# Review of a minibinder against a bacterial GNAT family acetyltransferase

Target acetyltransferase: MNFDTRPYQPSDLLYLRQIYLASRTVAFTWESPQGYQLEDFDQATRDEVIWVAAVGDRPVGYISWWEPDNFVHHLFIDPHFTRRGIGSALLHSCLTQVGRPVSLKCVQRNTAAIAFYVSQGWWIVSTGHSPEGAYYRMVFDQE

Starting binder: MKKTMVIEVKATKKGDKYLLSFKPRSGKWRANKVLMTKEQIEAILKAFEELGYEVKVVPEEKQ

Computed backbone of the complex, before any changes:
Amino acid sequence: MNFDTRPYQPSDLLYLRQIYLASRTVAFTWESPQGYQLEDFDQATRDEVIWVAAVGDRPVGYISWWEPDNFVHHLFIDPHFTRRGIGSALLHSCLTQVGRPVSLKCVQRNTAAIAFYVSQGWWIVSTGHSPEGAYYRMVFDQE
Amino acid sequence: MKKTMVIEVKATKKGDKYLLSFKPRSGKWRANKVLMTKEQIEAILKAFEELGYEVKVVPEEKQ
């Protein structure tokens, strides 16, 4: 409710890294050293366009978009700020700026995310596999 | 009346699996191109309820 969406700023970096790590979920005890975690977010979002949801100056969620494939790569919300419409607002900020169709991949076992995307008008077009597991490829093709 | 977000769903059986179609409140029906198990469908429908949707299962209609 008391949040705004805006373009990414360099001062957001540490917050977004934390949101990314929390969304990769549970720190496995074998998790890579701090170097890999930094490079994971930075490498994963290199050259991507990022919008941030913030409460005041504090980022609480972000969406990243890879222009060459018209692909939403990340949509992650701080777990303490879920169910406040932040995901929908971030999607809206992105979708109003990009062409159609837009695609994403969603791990099949993440049923909450699948339900969320379907509720936003996305639909499943194919499956595939990644190191994170089986995924659905989903598409948004409405104006 | 109670303020409730409704999502309409339709499942078409294909052997041991299903095609699941969705219609958001103001959208068009959209059929997924991927067959799902009953367990996958049940998990997705439960997730809609946890998001605060009332899930309305619509019977298949002939044209």
């Amino acid at each position: 409710m008391n949040f705004d969406t805006r373009p990414y700023q360099p001062s957001d970096l540490l917050y977004l890294r934390q949101i990314y790590l929390a969304s990769r979920t549970v720190a496995f005890t074998w998790e890579s050293p701090q170097g890999y975690q930094l490079e994971d977010f930075d490498q994963a979002t290199r050259d991507e366009v990022i919008w941030v949801a913030a409460v005041g100056d504090r980022p609480v969620g972000y969406i990243s978009w890879w222009e060459p494939d018209n692909f939403v790569h990340h949509l992650f919300i701080d777990p303490h700020f879920t169910r406040r419409g932040i995901g929908s607002a971030l999607l809206h900020s992105c979708l109003t700026q990009v062409g159609r169709p837009v695609s994403l991949k969603c791990v099949q076992r993440n049923t909450a995310a699948i339900a969320f995307y379907v509720s936003q008008g996305w639909w499943i077009v194919s499956t595939g596999h990644s190191p994170e597991g089986a995924y659905y490829r989903m598409v948004f093709d409405q104006e | 009346m109670k303020k409730t977000m409704v999502i309409e769903v339709k499942a078409t059986k294909k052997g041991d699996k299903y095609l699941l179609s969705f219609k958001p409140r103001s959208g068009k029906w959209r059929a997924n191109k991927v067959l799902m198990t009953k367990e996958q469908i049940e998990a997705i429908l439960k997730a809609f309820e946890e998001l605060g949707y009332e899930v309305k299962v619509v019977p298949e209609e002939k044209q």

All structures and binding outcomes here are computational predictions, and none has been measured.

## L51V

Leu51, in the binder's helix, rests against target Ala115 and Phe116. The L51V mutant is predicted to perform worse than the parent sequence. Valine keeps no steady contact, probably because it is too short to reach this hydrophobic patch.

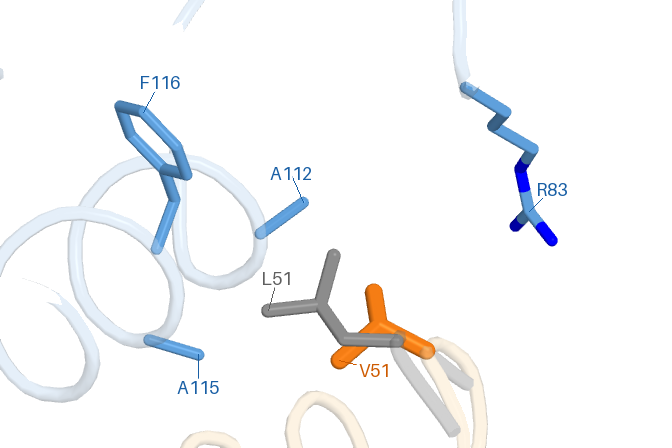
L51V, with the old side chain in gray, the new in orange, and target Arg83, Ala112, Ala115 and Phe116 in blue. In every panel, a dashed line is a polar contact in that particular model; a bond that most other predictions lack is treated as absent in the text.

## V34M

Val34 lies in a binder loop, touching target Ile124, Ser126, Thr127 and Tyr136. V34M is predicted to make a far poorer binder than the parent sequence. The mutant cannot be placed reliably on the target, perhaps because methionine needs more room than this site offers.

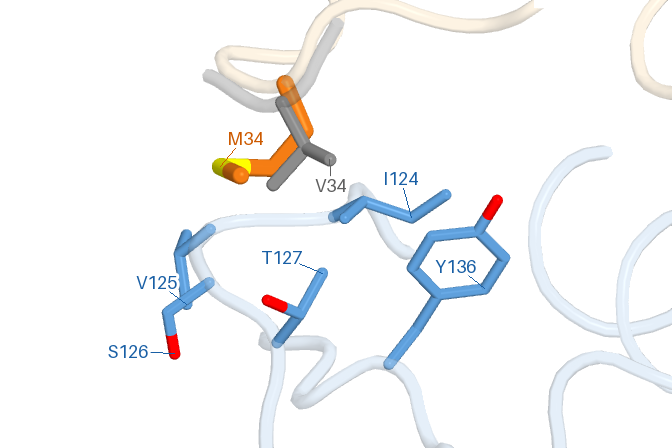
V34M beside target Ile124, Ser126, Thr127 and Tyr136.

## F48H

From the binder's helix, Phe48 meets target Ala115, Val118 and Ser119. In the modelled complex, F48H binds less favorably than the parent sequence. Histidine hydrogen-bonds to the Ala115 backbone, but the binder shifts, and its Val34, Gln40 and Glu50 each lose a contact. A polar ring seems ill suited to this largely nonpolar surface.

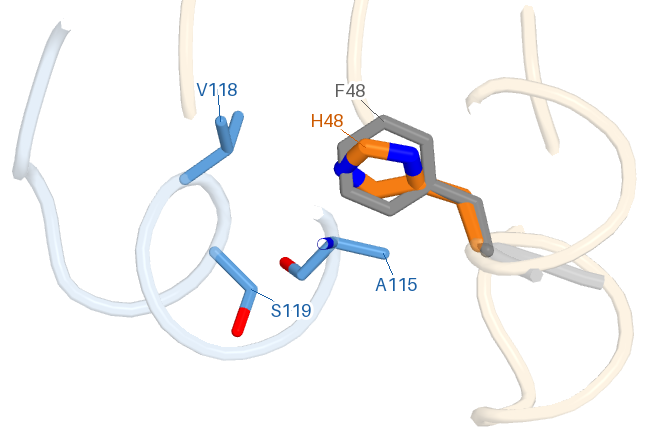
F48H with target Ala115, Val118 and Ser119.

## E50S

Glu50, also in the binder's helix, hydrogen-bonds through its backbone to target Arg83. With E50S introduced, predicted affinity holds steady. Serine keeps the bond, which needs no particular side chain. The parent sequence retains Glu50.

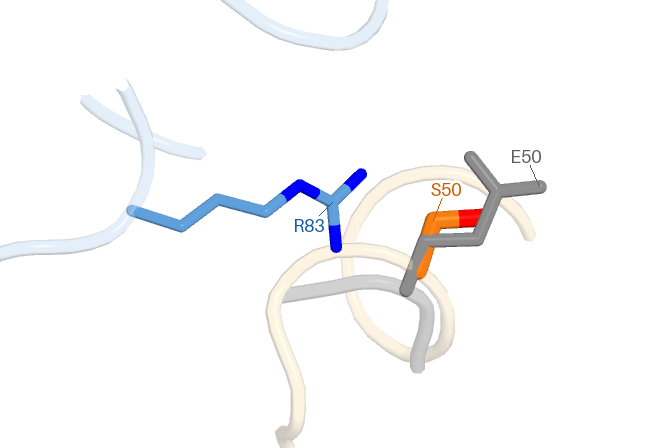
E50S near target Arg83.

## P24L

Pro24, on the binder's second strand, only grazes target Val118 and Ser119. The P24L mutant is predicted to outperform the parent sequence, and the change is carried forward. Leucine just brushes target Gln142, while binder Phe22 gains contact with target Trp123 and hydrogen bonds to target Gln108 and Arg83 disappear. The benefit may come from removing proline, which fits poorly in strands.

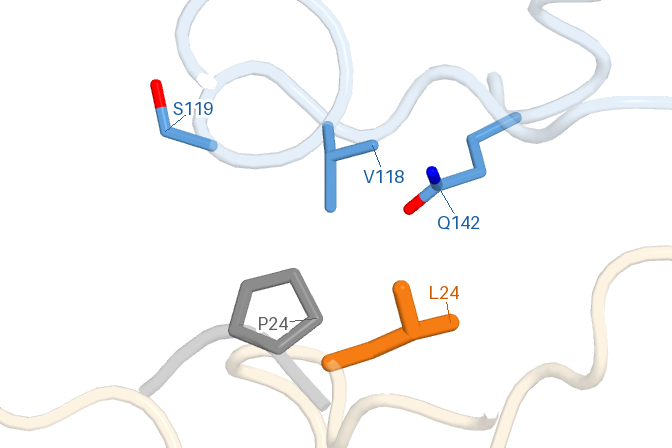
P24L with target Val118, Ser119 and Gln142.

## K33V

Binder loop residue Lys33 lies against target Trp123 and Val125 and shares a backbone hydrogen bond with target Ile124. K33V is predicted to give a poorer binder than the parent sequence. Valine preserves all these interactions, so the contacts do not explain the decline.

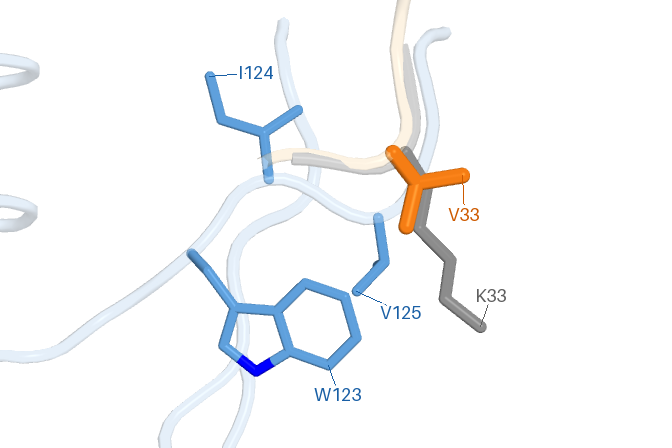
K33V alongside target Trp123, Ile124 and Val125.

## L24I

Binder Leu24 makes only glancing contact with target Gln142. In the modelled complex, L24I binds about as favorably as the parent sequence. Isoleucine settles against target Ser119, and binder Gln40 regains its hydrogen bond to target Gln108, apparently to little effect. Leu24 stays.

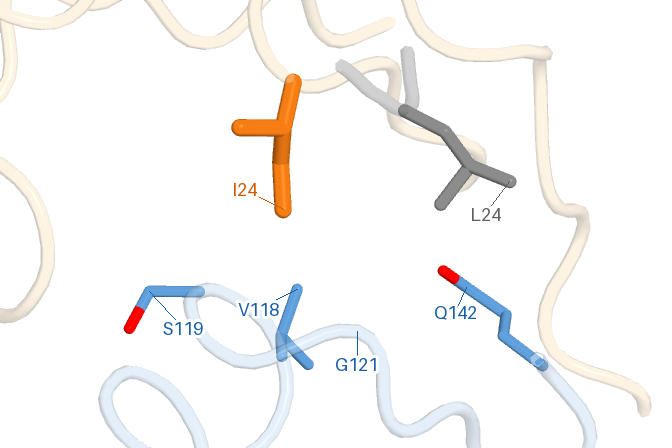
L24I with target Val118, Ser119, Gly121 and Gln142.

## R30K

Arg30, on the binder's third strand, leans on target Trp123 and forms a salt bridge with target Asp141. With R30K, computed affinity is essentially unchanged. Lysine makes both interactions, suggesting that either long, positive side chain serves. Arg30 is kept.

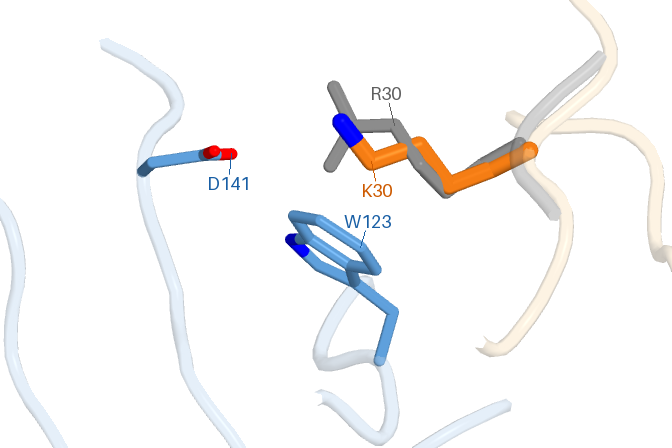
R30K beside target Trp123 and Asp141.

## F22Q

Phe22, on the binder's second strand, contacts target Val118 and Trp123. The F22Q mutant is predicted to perform better than the parent sequence and replaces it. Glutamine still touches Val118 and adds a hydrogen bond to the backbone of target Trp122, a plausible source of the gain that phenylalanine's ring cannot supply. Target Ser119 now meets binder Ile7 instead of Phe48.

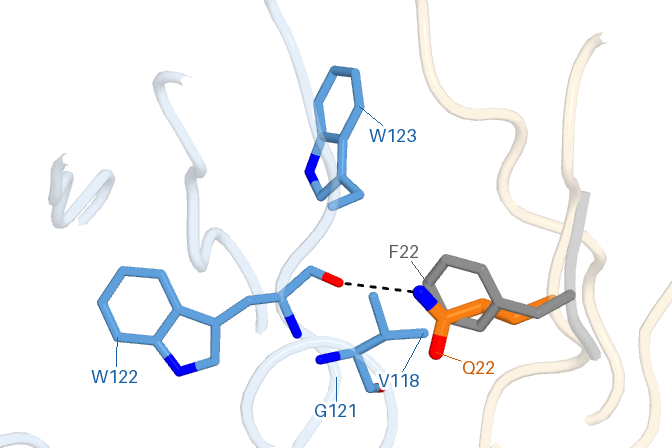
F22Q with target Val118, Gly121, Trp122 and Trp123.

## A43E

Ala43, in the binder's helix, sits against target Thr111. A43E is predicted to leave binding level with the parent sequence and is not adopted. Glutamate hardly engages Thr111, so this contact probably contributes little.

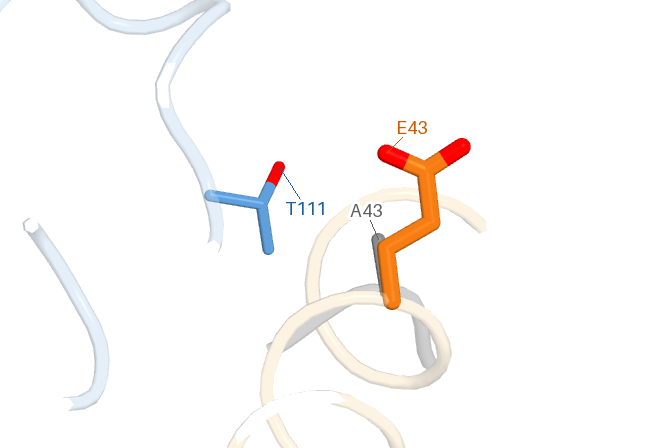
A43E near target Thr111.

## R30W

Binder Arg30 still touches target Trp123 and pairs with target Asp141. In the modelled complex, R30W binds far less favorably than the parent sequence. Tryptophan keeps the Trp123 contact but loses the salt bridge, and binder Met36 parts from target Tyr136. Despite new contacts at binder Gln22 and Phe48, losing the charge appears costly, consistent with lysine being tolerated.

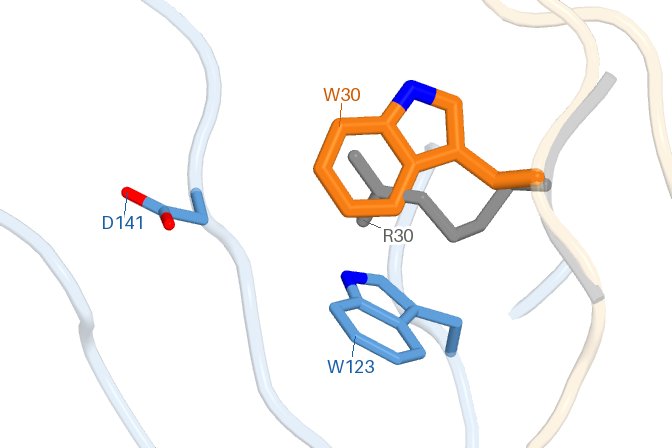
R30W beside target Trp123 and Asp141.

## Y53F

Binder loop residue Tyr53 touches and hydrogen-bonds to target Ser119. With Y53F introduced, expected affinity stays about the same. Phenylalanine keeps the contact without the bond, so the hydroxyl looks dispensable. The parent sequence retains Tyr53.

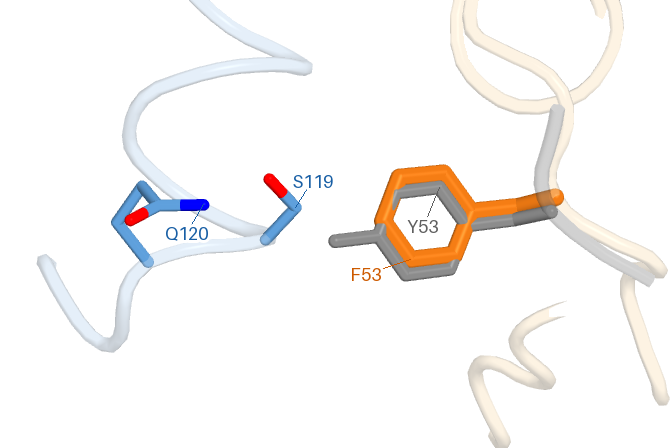
Y53F with target Ser119 and Gln120.

## M36Q

Met36, in the loop before the binder's helix, rests on target Tyr136. The M36Q mutant is predicted to perform far worse than the parent sequence. No dependable bound arrangement emerges. A polar amide may be a poor substitute for methionine's hydrophobic side chain against the aromatic ring.

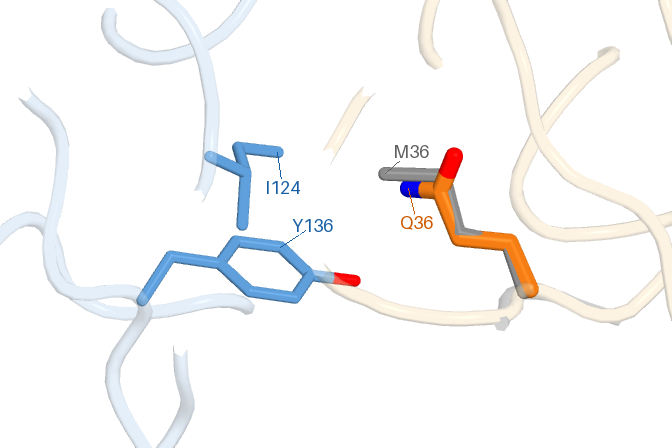
M36Q laid onto the parent's pose, with target Ile124 and Tyr136.

## Q40Y

Gln40, early in the binder's helix, now only skims target Gln108 and Tyr136. Q40Y is predicted to make a better binder than the parent sequence and is carried forward. Tyrosine fits against target Gln108, Thr111 and Tyr136 and hydrogen-bonds to the Gln108 backbone, while binder Ile44 also reaches Thr111. The ring probably fills space that glutamine leaves open.

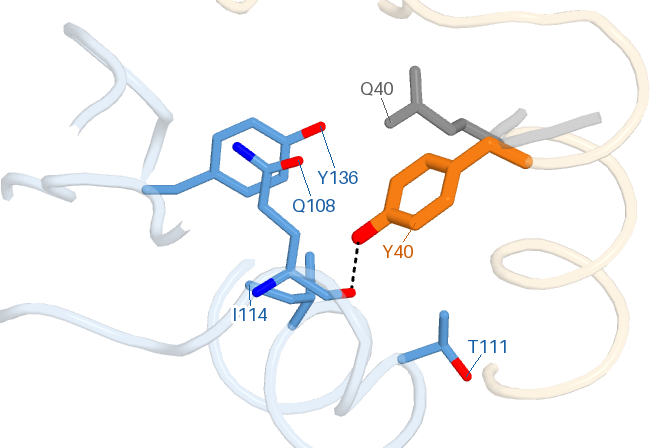
Q40Y among target Gln108, Thr111, Ile114 and Tyr136.

## F48Y

Binder Phe48 now covers target Ala115 and Val118. In the modelled complex, F48Y binds far less favorably than the parent sequence. Tyrosine keeps both contacts, but binder Ile7 leaves target Ser119 and binder Gln22 loses its bond to target Trp122. As with histidine, a polar group seems unwelcome here.

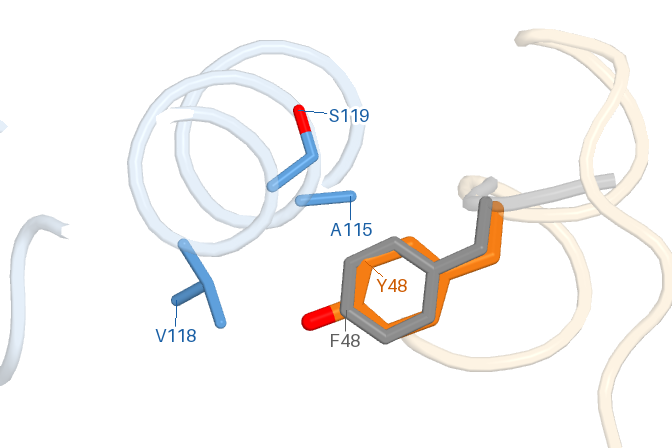
F48Y with target Ala115, Val118 and Ser119.

## V34A

Binder Val34 still contacts target Ile124, Ser126, Thr127 and Tyr136. With V34A, predicted affinity holds steady. Alanine reaches only Ile124 and Tyr136, which apparently suffices. Together with the methionine result, this suggests an upper limit on size. Val34 stays.

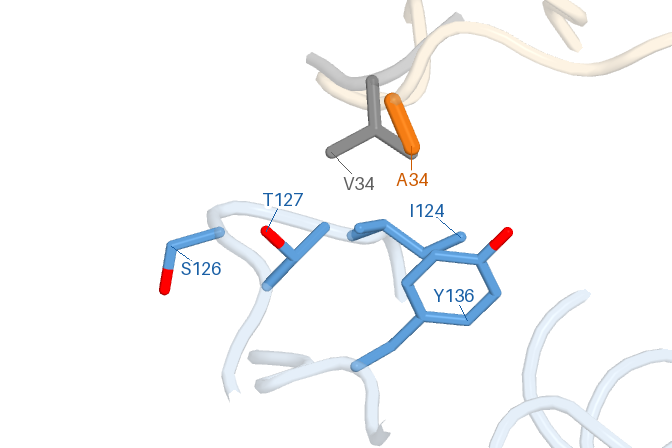
V34A beside target Ile124, Ser126, Thr127 and Tyr136.

## F48L

This change removes the ring that binder Phe48 lays over target Ala115 and Val118. The F48L mutant is predicted to perform on a par with the parent sequence. Leucine touches target Ala115 and Ser119, and binder Ile44 also reaches Ala115. Nonpolar character seems more important than aromaticity. Phe48 is kept.

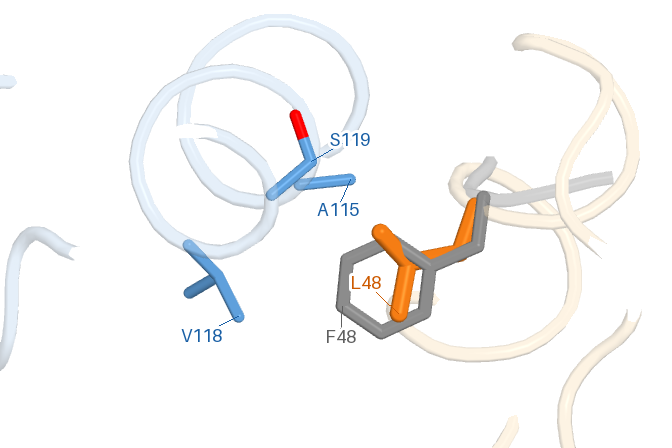
F48L with target Ala115, Val118 and Ser119.

## L24A

Binder Leu24 now lies against target Gln142. L24A is predicted to leave binding much like that of the parent sequence and is not adopted. Alanine has no steady target contact, and binder Ile7 and Gln22 each lose an interaction. This supports the idea that P24L helps mainly by removing proline.

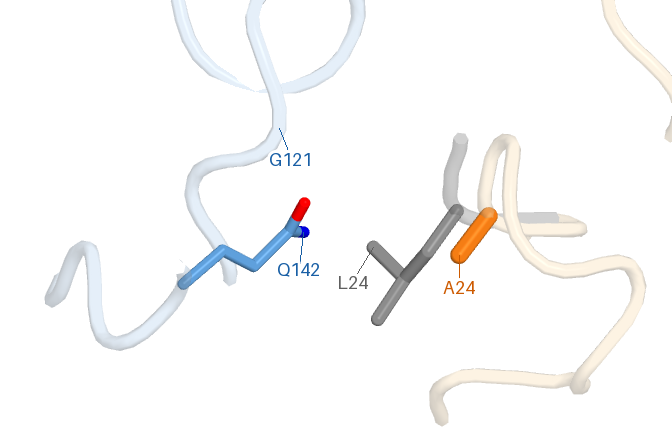
L24A near target Gly121 and Gln142.

## The design with P24L, F22Q and Q40Y

The best design carries these three changes. It has a confidently modelled interface and is predicted to bind far better than the starting binder.

Final binder: MKKTMVIEVKATKKGDKYLLSQKLRSGKWRANKVLMTKEYIEAILKAFEELGYEVKVVPEEKQ

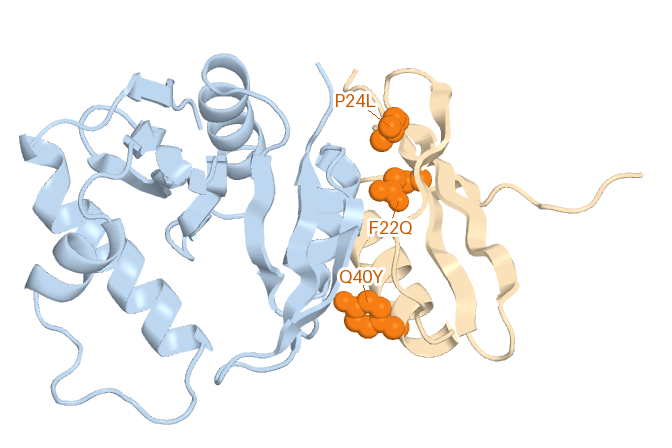
The whole final complex, with the target pale blue, the binder pale orange and the side chains that differ from the start as orange spheres.

## What the target wants from a binder

Along the target helix from Thr111 to Ser119, the predictions favor a nonpolar binder face: alongside Ile44, phenylalanine or leucine at 48 and the reach of leucine at 51. Nearby, they favor side chains that combine packing with hydrogen bonds to the target backbone, as binder Tyr40 does with target Gln108 and binder Gln22 with target Trp122.

Against the target's strands, they favor arginine or lysine at binder position 30 for target Asp141, lysine over valine at 33, a small residue at 34, and methionine at 36 for target Tyr136. Binder positions 43, 50 and 53 tolerate the changes tried, and 24 accepts leucine, isoleucine or alanine.

In the binder, the predictions argue against proline at 24, tryptophan in place of the charge at 30, a long side chain at 34, polar replacements at 36 or 48, and shortening at 51.